# Designing a Minibinder Against a Neisseria DUF1934 Domain-Containing Protein

The target is a DUF1934 domain-containing protein from Neisseria, and the binder is a 94-residue minibinder.

Target sequence: MIYSAKLKKMDERIEEFAYFSIENNNLYCFLNCCPMAIEVNKVYNVELDYFIIDEFILEEVNTDESVIIPFERIGNSTQYKITGRLDGNTFTAGNICFEDDALQLEYSYLDGRLITLTVWRLNISVISESV

Starting design: NIKEEYKKRRKEKMLEKNEELLKKAKEFLELIAEGKGEEVEEELKELTLEELMRLAAILMEKYQEYKKHFGDDDEFLKYLRQLIKAVADAINKQ

Folding the sequences together gives this model.
């Protein structure tokens, strides 16, 4: 899926990371592919993916809590807790869809459920400047 | 392919800019292979948050590259995963 993302800030110390606003989420992203110069406050067409190094760290959300925080950065690390709804191979959090066939293969019993997935980082691929 | 050329240059630049951290990564992997993971954990406490995050990025690049050629049971990939997790633990304790 391709999203419109506004570049909010470059990480001045770790040049491979930047902050993007995507669907009203402020996300700390690894620049997995960025073959053009980018400028703060400009909008780009991007792809967003999560990166997991090992097995899934996944928890079902079984509370009646009314407030869902779709993206929670873990401290000052690159890791995120992502809370969203699993539907087949599609995990949707904060109006952002992630496709991962492994979720359907291994966690089909959670289909339709609200889950929290811990990921190692968010990877962003910048495709083009948006007008 | 523009995407593949970008990723190649990013990896090369990252390794060039972080030669000292790359040397530390190799030393840490050797210690882990010798069963000396506790020594690695102590040395990681001496690194700054910036150094730890750069080290994690370097290790993740190596993991992704090696993963293309080796299965999950490979001994070097196991050492890489162990070191990456130790670095992440050190970051979270900052």
């Amino acid at each position: 899926m391709i999203y419109s993302a506004k570049l909010k800030k470059m990480d001045e110390r770790i040049e491979e990371f930047a902050y993007f606003s995507i669907e009203n989420n402020n996300l700390y992203c690894f620049l997995n592919c960025c073959p053009m110069a980018i400028e703060v406050n400009k909008v780009y067409n991007v792809e967003l993916d999560y990166f997991i190094i090992d097995e899934f760290i996944l928890e079902e959300v079984n509370t009646d809590e009314s407030v869902i925080i779709p993206f929670e950065r873990i401290g000052n690390s690159t890791q995120y807790k992502i809370t969203g709804r699993l539907d087949g191979n599609t995990f949707t959090a904060g109006n952002i869809c992630f496709e991962d066939d492994a979720l359907q293969l291994e966690y089909s019993y959670l289909d339709g459920r609200l889950i929290t997935l811990t990921v190692w980082r968010l990877n962003i691929s910048v495709i083009s400047e948006s007008v | 392919n523009i995407k593949e050329e970008y990723k190649k240059r990013r990896k090369e630049k990252m390794l060039e800019k972080n030669e000292e951290l790359l040397k530390k990564a190799k030393e840490f992997l050797e210690l882990i292979a010798e069963g000396k993971g506790e020594e690695v954990e102590e040395e990681l406490k001496e690194l700054t948050l910036e150094e730890l995050m750069r080290l994690a990025a370097i290790l993740m690049e190596k993991y992704q590259e090696y993963k293309k050629h080796f299965g999950d049971d490979d001994e070097f990939l196991k050492y890489l995963r162990q070191l990456i997790k130790a670095v992440a633990d050190a970051i979270n304790k900052q």

Every structure and binding outcome described here was computed by a structure prediction model; none was measured.

## Helix 1 at Glu15, and the contacts at Pro35 and Ile53

The first candidate combined K13Q and K17E, both on the binder's helix 1. Its predicted affinity for the target was far lower than that of the best design so far, which at this point was the starting design. There, Lys17 formed a salt bridge with the target's Glu15, and Lys13 touched the same residue lightly. The model settled on no clear pose for the candidate. A likely reason is charge: one change removed a positive group and the other set a negative one facing an acidic residue. The starting design was kept.

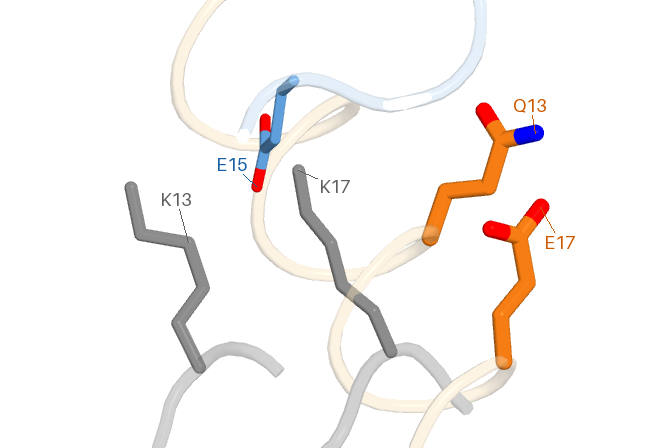
K13Q and K17E near the target's Glu15, laid onto the earlier design's pose, with old side chains in gray, new ones in orange and target residues in blue. The close-ups each come from a single predicted structure, whose polar contacts are dashed; the text follows the consensus of the predictions, so the two can differ.

The next candidate carried I2V on helix 1 and Y63I on helix 4. The pair was predicted to be neutral with respect to affinity for the target. Val2 still packed against the target's Pro35, as Ile2 had. Tyr63 had packed on the target's Ile53 and hydrogen-bonded to its backbone; Ile63 kept only the packing. Elsewhere, the binder's Arg54 gained a salt bridge with the target's Glu16. Perhaps the retained hydrophobic contacts were enough to hold affinity level. The changes were not carried forward.

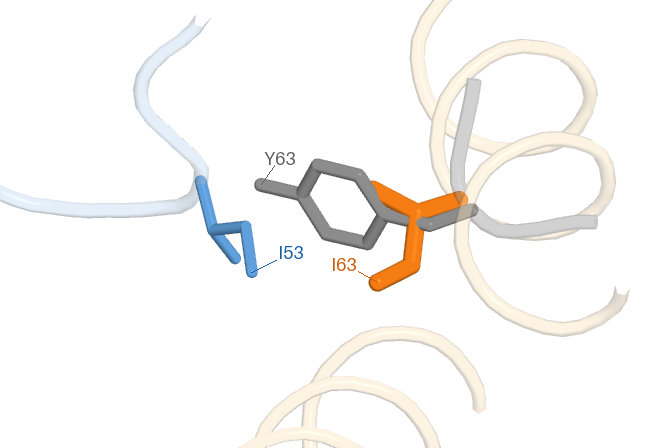
Y63I beside the target's Ile53.

## Phe51, Arg121 and the loop from Ile74 to Gln79

E19P, on helix 2, was then paired with Q64E, on helix 4. Were the binder to take on both, the predicted result would be an improvement in binding. Residue 19 had no steady contact with the target before or after. Gln64 had packed on the target's Phe51; Glu64 kept that contact and added a salt bridge with the target's Arg121, while the binder's Tyr6 lost its packing on Pro35. The new pairing of opposite charges may explain the gain, though the share owed to Pro19 is unknown. Both changes entered the best design so far.

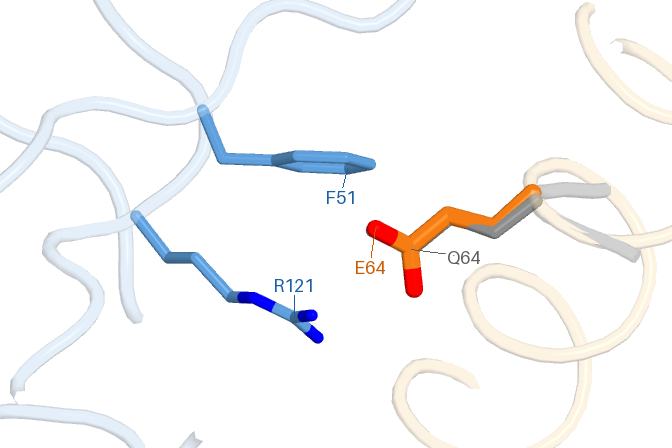
Q64E with the target's Phe51 and Arg121.

N92S, near the end of helix 5, was tried alone. Scoring suggested poorer binding to the target. Asn92 had lightly touched the target's Ile74, Ser77 and Gln79, whereas Ser92 made no steady contact. The smaller side chain probably gave up what little hold there was. Asn92 stayed.

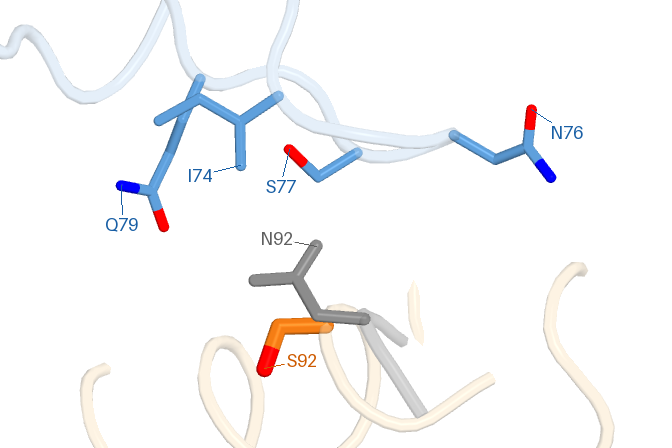
N92S near the target's Ile74, Asn76, Ser77 and Gln79.

## Helices 1 and 4 between Cys33 and Arg13

Four changes came together next: K3W and K7T on helix 1, and E50D and R54Q on helix 4. The set was, by prediction, a large loss for binding. Before it, Lys3 packed on the target's Cys33 and Lys7 brushed Asn32. On helix 4, Glu50 packed on the target's Arg13, and Arg54 hydrogen-bonded to that residue's backbone. The candidate gave no trustworthy pose, so its new contacts cannot be read. The shorter Asp50 and uncharged Gln54 may have weakened the hold on Arg13, but no single change can be blamed. None was kept.

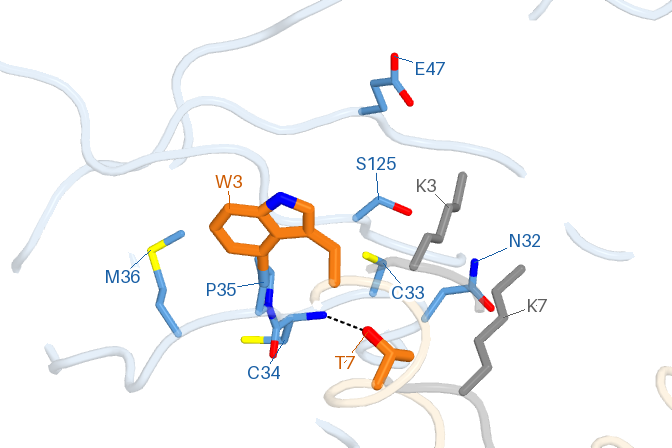
K3W and K7T near the target's Asn32, Cys33, Cys34, Pro35, Met36, Glu47 and Ser125.

M53F, on helix 4, was a single change. Predicted affinity was far lower than for the best design so far. Met53 had packed on the target's Ile14 and Tyr28. Phe53 kept both and added Ser77 and Thr78, while the binder's Leu49 lost its packing on Asn76. The listed contacts do not account for so large a drop; one possibility is that the bulky aromatic ring was too big for the space. Met53 was retained.

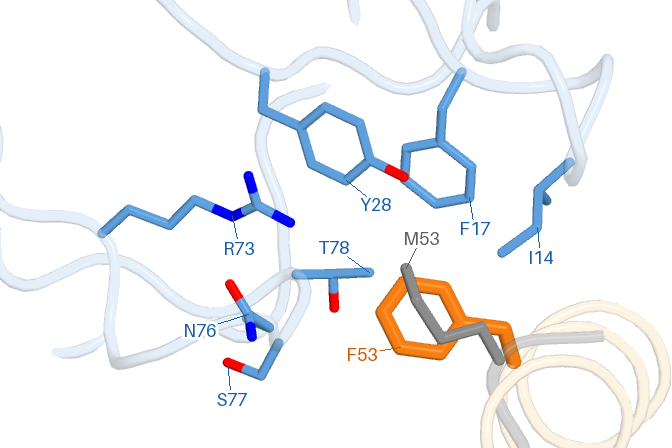
M53F among the target's Ile14, Phe17, Tyr28, Arg73, Asn76, Ser77 and Thr78.

Another candidate joined Y6Q on helix 1 to L49M, E50M and E61T on helix 4. Together they were predicted to reduce affinity for the target severely. Tyr6 had packed on the target's Asn32, Cys33 and Cys34, Leu49 on Asn76, and Glu50 on Arg13; Glu61 only grazed Phe30. No reliable pose emerged. Replacing an aromatic side chain with a polar one at position 6 is a plausible cause, but the other three changes cloud the picture. The best design so far was unchanged.

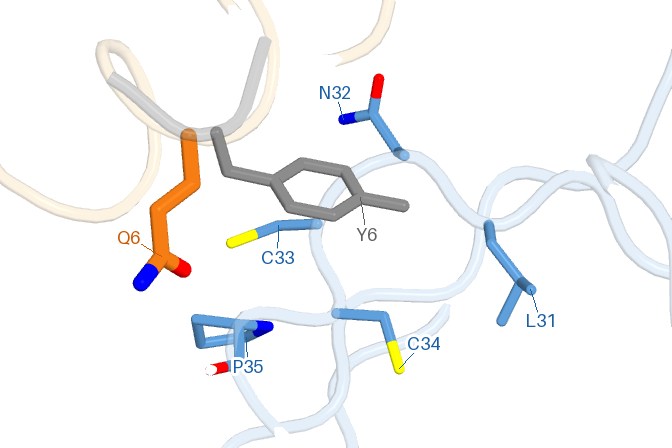
Y6Q near the target's Leu31, Asn32, Cys33, Cys34 and Pro35, laid onto the earlier design's pose.

## Helix 4 from Phe30 to Arg121, and helix 1 at Pro35

E61Q and E64D, both on helix 4, were tested as a pair. Were the binder to take them on, the model expected a heavy loss of binding. Glu61's slight contact with the target's Phe30 disappeared. Asp64 still packed on Phe51, but the salt bridge that Glu64 had made with the target's Arg121 was gone. Asp carries the same charge on a shorter side chain, so reach may be the issue. Since both positions changed, this remains tentative. Neither change was adopted.

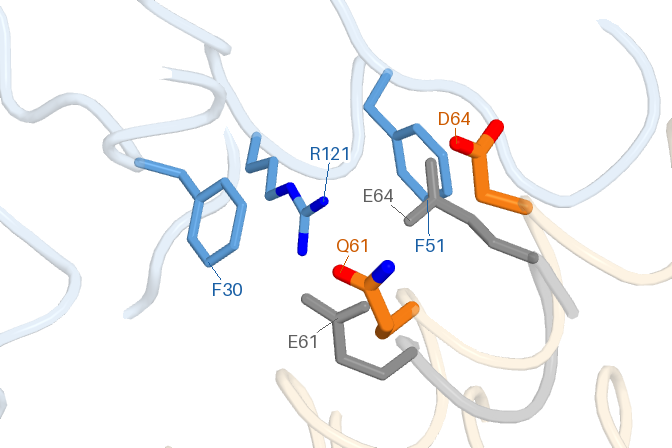
E61Q and E64D near the target's Phe30, Phe51 and Arg121.

The following candidate held M53V, R54H and E61Q on helix 4, with K85I on helix 5. Scoring suggested much poorer binding to the target. The residues replaced were Met53, packed on the target's Ile14 and Tyr28; Arg54, hydrogen-bonded to the backbone of Arg13; Glu61, barely in contact with Phe30; and Lys85, packed on Trp120. With no dependable pose to inspect, the causes cannot be separated. The smaller Val53 may have filled less space beside Ile14. All four original residues remained.

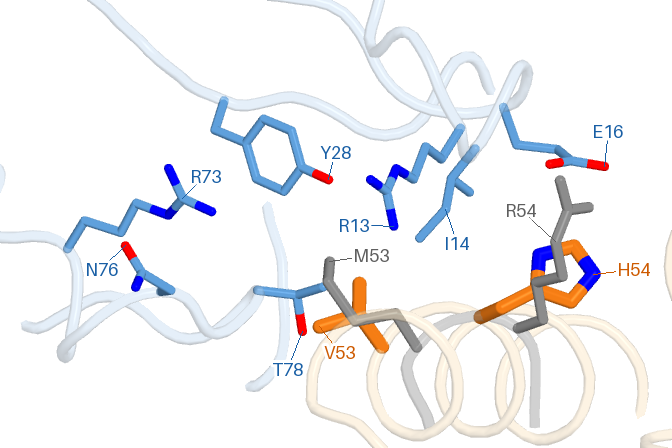
M53V and R54H near the target's Arg13, Ile14, Glu16, Tyr28, Arg73, Asn76 and Thr78.

I2V, Y6R and K7H on helix 1 were next combined with E64Q on helix 4. The combination was a large predicted loss for binding, although its pose was clear. Arg6 hydrogen-bonded to the backbone of the target's Pro35 and packed on Pro35 and Met36, but gave up Tyr6's contacts with Asn32, Cys33 and Cys34. His7 gained a backbone hydrogen bond at Asn32 and packing on Cys33. Val2 lost Pro35, and Gln64 exchanged the salt bridge with Arg121 for a hydrogen bond. The binder's Arg10 also lost its packing on Glu16 and Phe30. New contacts clearly did not guarantee a better prediction; the lost aromatic surface at position 6 may have mattered. The candidate was set aside.

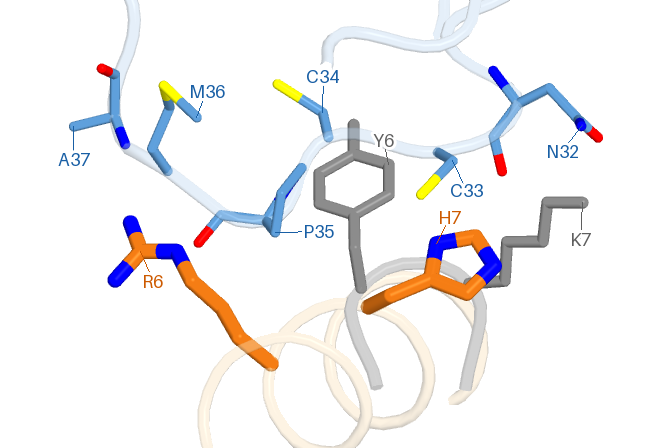
Y6R and K7H near the target's Asn32, Cys33, Cys34, Pro35, Met36 and Ala37, with the old binder laid onto the new pose.

## From Asp54 to the strand and loop at Phe30 and Asn32

R81K, on helix 5, was tried alone. Its predicted affinity was similar to that of the best design so far. Arg81 had packed on the target's Ile53 and Asp54. Lys81 did the same and formed a salt bridge with Asp54. Both side chains are positively charged, which probably explains why either served beside an acidic residue. Arg81 was left in place.

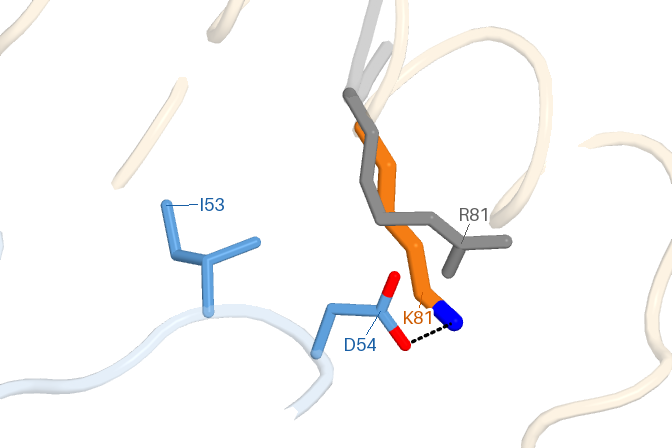
R81K beside the target's Ile53 and Asp54.

R10I on helix 1 then joined M53V and Y63M on helix 4 and R81N on helix 5. The set was predicted to reduce affinity for the target sharply. Arg10 had packed on the target's Glu16 and Phe30 and hydrogen-bonded to the backbones of Leu31 and Asn32. Met53 had packed on Ile14 and Tyr28, Tyr63 on Ile53, and Arg81 on Ile53 and Asp54. The model offered no firm pose. Ile10 cannot form side-chain hydrogen bonds, which is one likely contributor among four. None of these changes went forward.

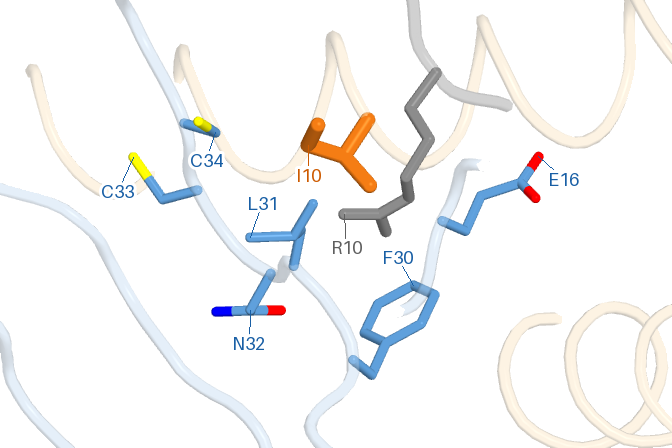
R10I near the target's Glu16, Phe30, Leu31, Asn32, Cys33 and Cys34.

K7Q, R10W and M14Y on helix 1 were grouped with R54Q on helix 4. Were the binder to take on all four, a severe loss of binding would be expected. Arg10 and Arg54 had both hydrogen-bonded to target backbone, at Leu31 and Asn32 and at Arg13 respectively. Met14 had packed on the target's Glu16, and Lys7 had brushed Asn32. Again the pose was too uncertain to interpret. Loss of the two positive charges near the target's acidic loop may have contributed. The earlier residues stayed.

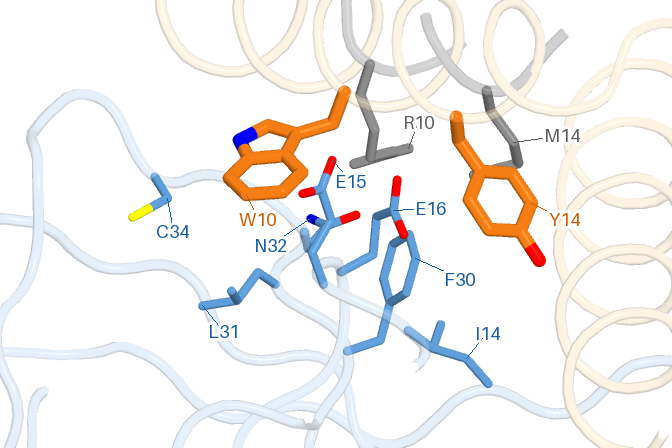
R10W and M14Y near the target's Ile14, Glu15, Glu16, Phe30, Leu31, Asn32 and Cys34.

## Ile74 and Arg13

Position 92 on helix 5 was revisited with N92L alone. Scoring suggested better binding to the target. Asn92 had only touched Ile74, Ser77 and Gln79, whereas Leu92 packed firmly on the target's Ile74. The binder's Leu49 lost its packing on Asn76 in the process. A hydrophobic side chain plausibly suits Ile74 better than a polar one. Leu92 became part of the best design so far.

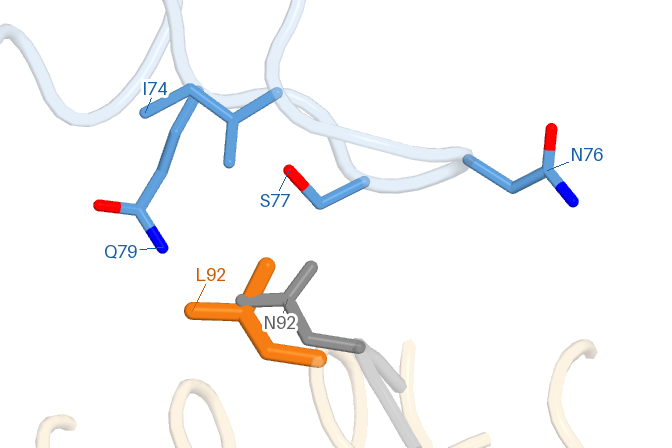
N92L near the target's Ile74, Asn76, Ser77 and Gln79.

E50L and E61A, both on helix 4, were combined. The pair was, by prediction, a large loss for binding. Leu50 packed on the target's Arg13, as Glu50 had, and also on Ile14. Ala61 lost the faint contact with Phe30. Elsewhere, Glu64 regained a salt bridge with the target's Arg121, and Arg10 no longer packed on Asn32. The contacts alone do not explain the size of the drop, though removing a negative charge beside Arg13 is a reasonable suspect. Both glutamates were kept.

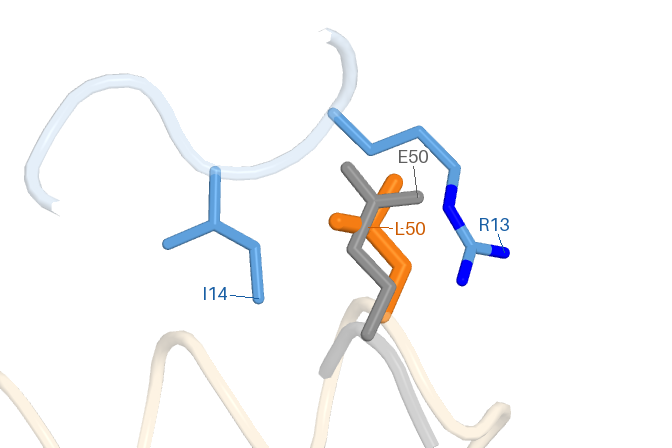
E50L beside the target's Arg13 and Ile14.

## Helix 4 over Phe17 and Phe30

K13R on helix 1 was joined by M53I, A57L and K62L on helix 4. Predicted affinity was higher than for the best design so far. Ala57 had barely touched the target's Arg121; Leu57 packed on Phe17 and Phe30. Ile53 kept Ile14 but lost Tyr28. Arg13 only grazed Glu15, with which Lys13 had formed a salt bridge, and residue 62 had no steady target contact either way. The binder's Arg10 gained a hydrogen bond to Asn32 and lost one to the backbone of Leu31. The larger hydrophobic residue at 57 is the likeliest source of the gain, but the four changes were not separated. All four were carried forward.

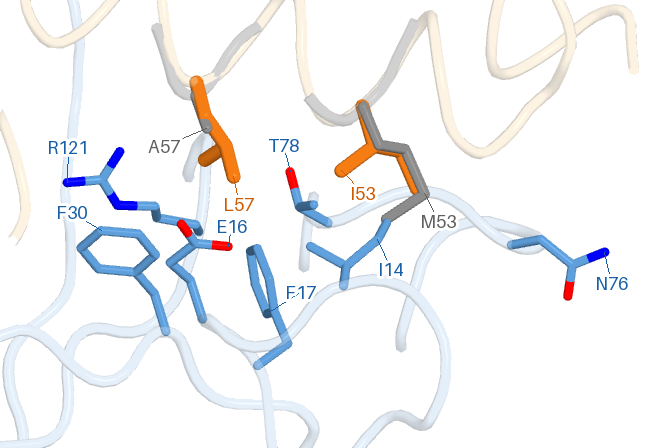
M53I and A57L near the target's Ile14, Glu16, Phe17, Phe30, Asn76, Thr78 and Arg121.

Y6F and R10Y on helix 1 were then tried with E64D on helix 4 and I84D on helix 5. Together they were predicted to reduce affinity for the target greatly. Phe6 kept Asn32, Cys33 and Cys34 but lost Pro35. Tyr10 packed on the target's Glu16 and Phe30 without Arg10's hydrogen bonds at Asn32. Asp64 lost Phe51, and Asp84 only brushed Ile53 and Trp120, where Ile84 had packed on the tryptophan. Arg54 gained a salt bridge with Glu16, while Met14 lost that residue. A charged group placed against Trp120 may have been costly, but the other changes could also have contributed. The previous design stood.

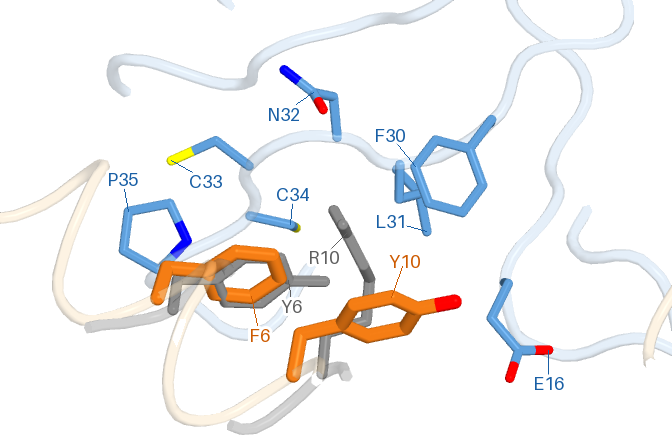
Y6F and R10Y near the target's Glu16, Phe30, Leu31, Asn32, Cys33, Cys34 and Pro35.

## The start of helix 1, helix 3 and the Phe17 contact

E4I on helix 1 was paired with E46G on helix 3. Were the binder to take on both, the predicted result would be a loss of binding. Neither glutamate had touched the target steadily; Ile4 made slight contact with Ile38, and Gly46 made none. The whole pose shifted. Lys17 and Arg54 gained salt bridges with the target's Glu16, and Tyr6 gained Leu31 but lost Asn32. Ile2 lost Pro35, and Lys3 lost Cys33. Those lost contacts may outweigh the new charge pairs, though the cause of the shift is unclear. Neither change was kept.

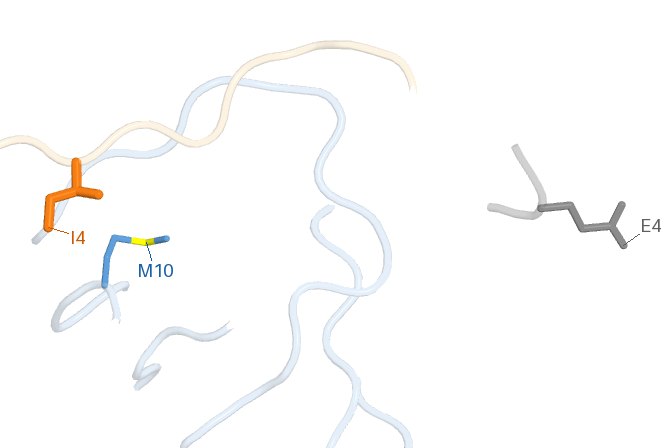
E4I near the target's Met10, with the old binder laid onto the new pose.

Y6K on helix 1 was combined with L57D on helix 4. Scoring suggested far poorer binding to the target. Tyr6 had packed on the target's Asn32, Cys33, Cys34 and Pro35, and Leu57 on Phe17 and Phe30. The candidate yielded no convincing pose. Putting a charged aspartate against two phenylalanines is a probable fault, and losing the aromatic ring at position 6 may be another. The best design so far remained as it was.

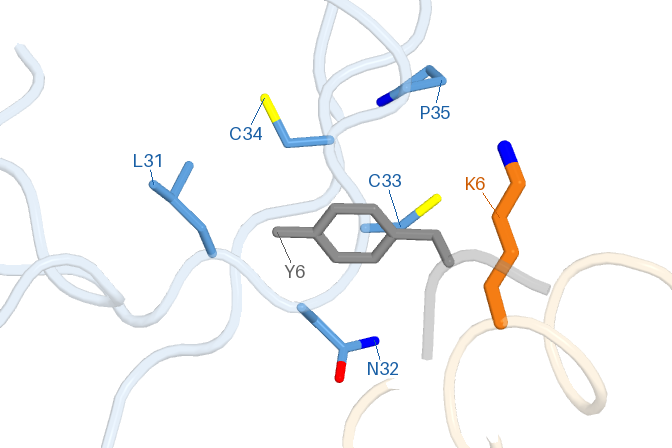
Y6K near the target's Leu31, Asn32, Cys33, Cys34 and Pro35.

## The final design

The best design overall was therefore the one carrying K13R, E19P, M53I, A57L, K62L, Q64E and N92L, with predicted affinity far higher than that of the starting design.

Final design: NIKEEYKKRRKERMLEKNPELLKKAKEFLELIAEGKGEEVEEELKELTLEELIRLALILMELYEEYKKHFGDDDEFLKYLRQLIKAVADAILKQ

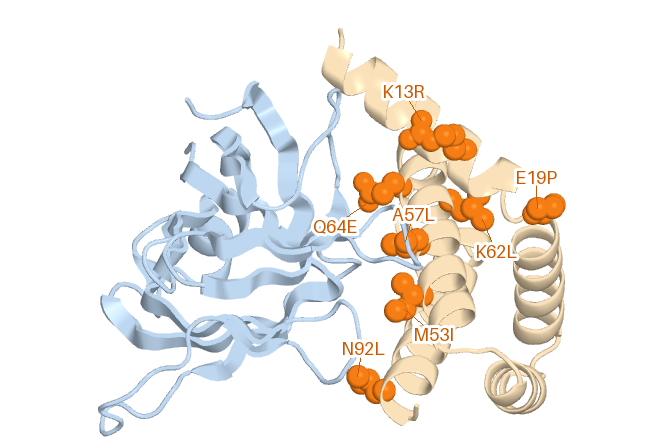
The whole final complex, with the target in pale blue, the binder in pale orange and the side chains that differ from the starting design as orange spheres.

## What this target wants from a binder

The predictions favor a binder that matches greasy patches with hydrophobic side chains and charged loops with opposite charges. The clearest evidence is at position 92, where single changes showed a loss with Ser and a gain with Leu beside the target's Ile74. Position 57 appears to want a hydrophobic residue against Phe17 and Phe30: Leu came with a gain and Asp with a large loss, each in company. Position 53 needs a hydrophobic side chain of the right shape. Phe alone did badly, Val appeared only in failing sets, and Ile was accepted within a successful one.

On helix 1, Tyr6 is best kept against Asn32 to Pro35. Gln, Arg, Phe and Lys all appeared there in much weaker candidates, though never alone. Arg10 deserves similar caution, since Ile, Trp and Tyr fared no better in combination. A positive residue at 17 suits Glu15, and position 13 accepted either Lys or Arg.

On helix 4, the predictions favor Glu50 and Arg54 around Arg13, and Glu64 near Phe51 and Arg121; the shorter Asp64 appeared only in much weaker sets. Position 63 tolerated Ile in place of Tyr against Ile53. On helix 5, either Arg or Lys served at 81 beside Asp54, while Ile84 is a sensible match for Trp120.

What to avoid, on this evidence, is acidic residues facing Glu15, charge set against the aromatic residues, and bulk at position 53. New contacts are not proof of progress: several candidates gained them and were still predicted to bind less well. Where changes were tested only together, their separate effects remain open.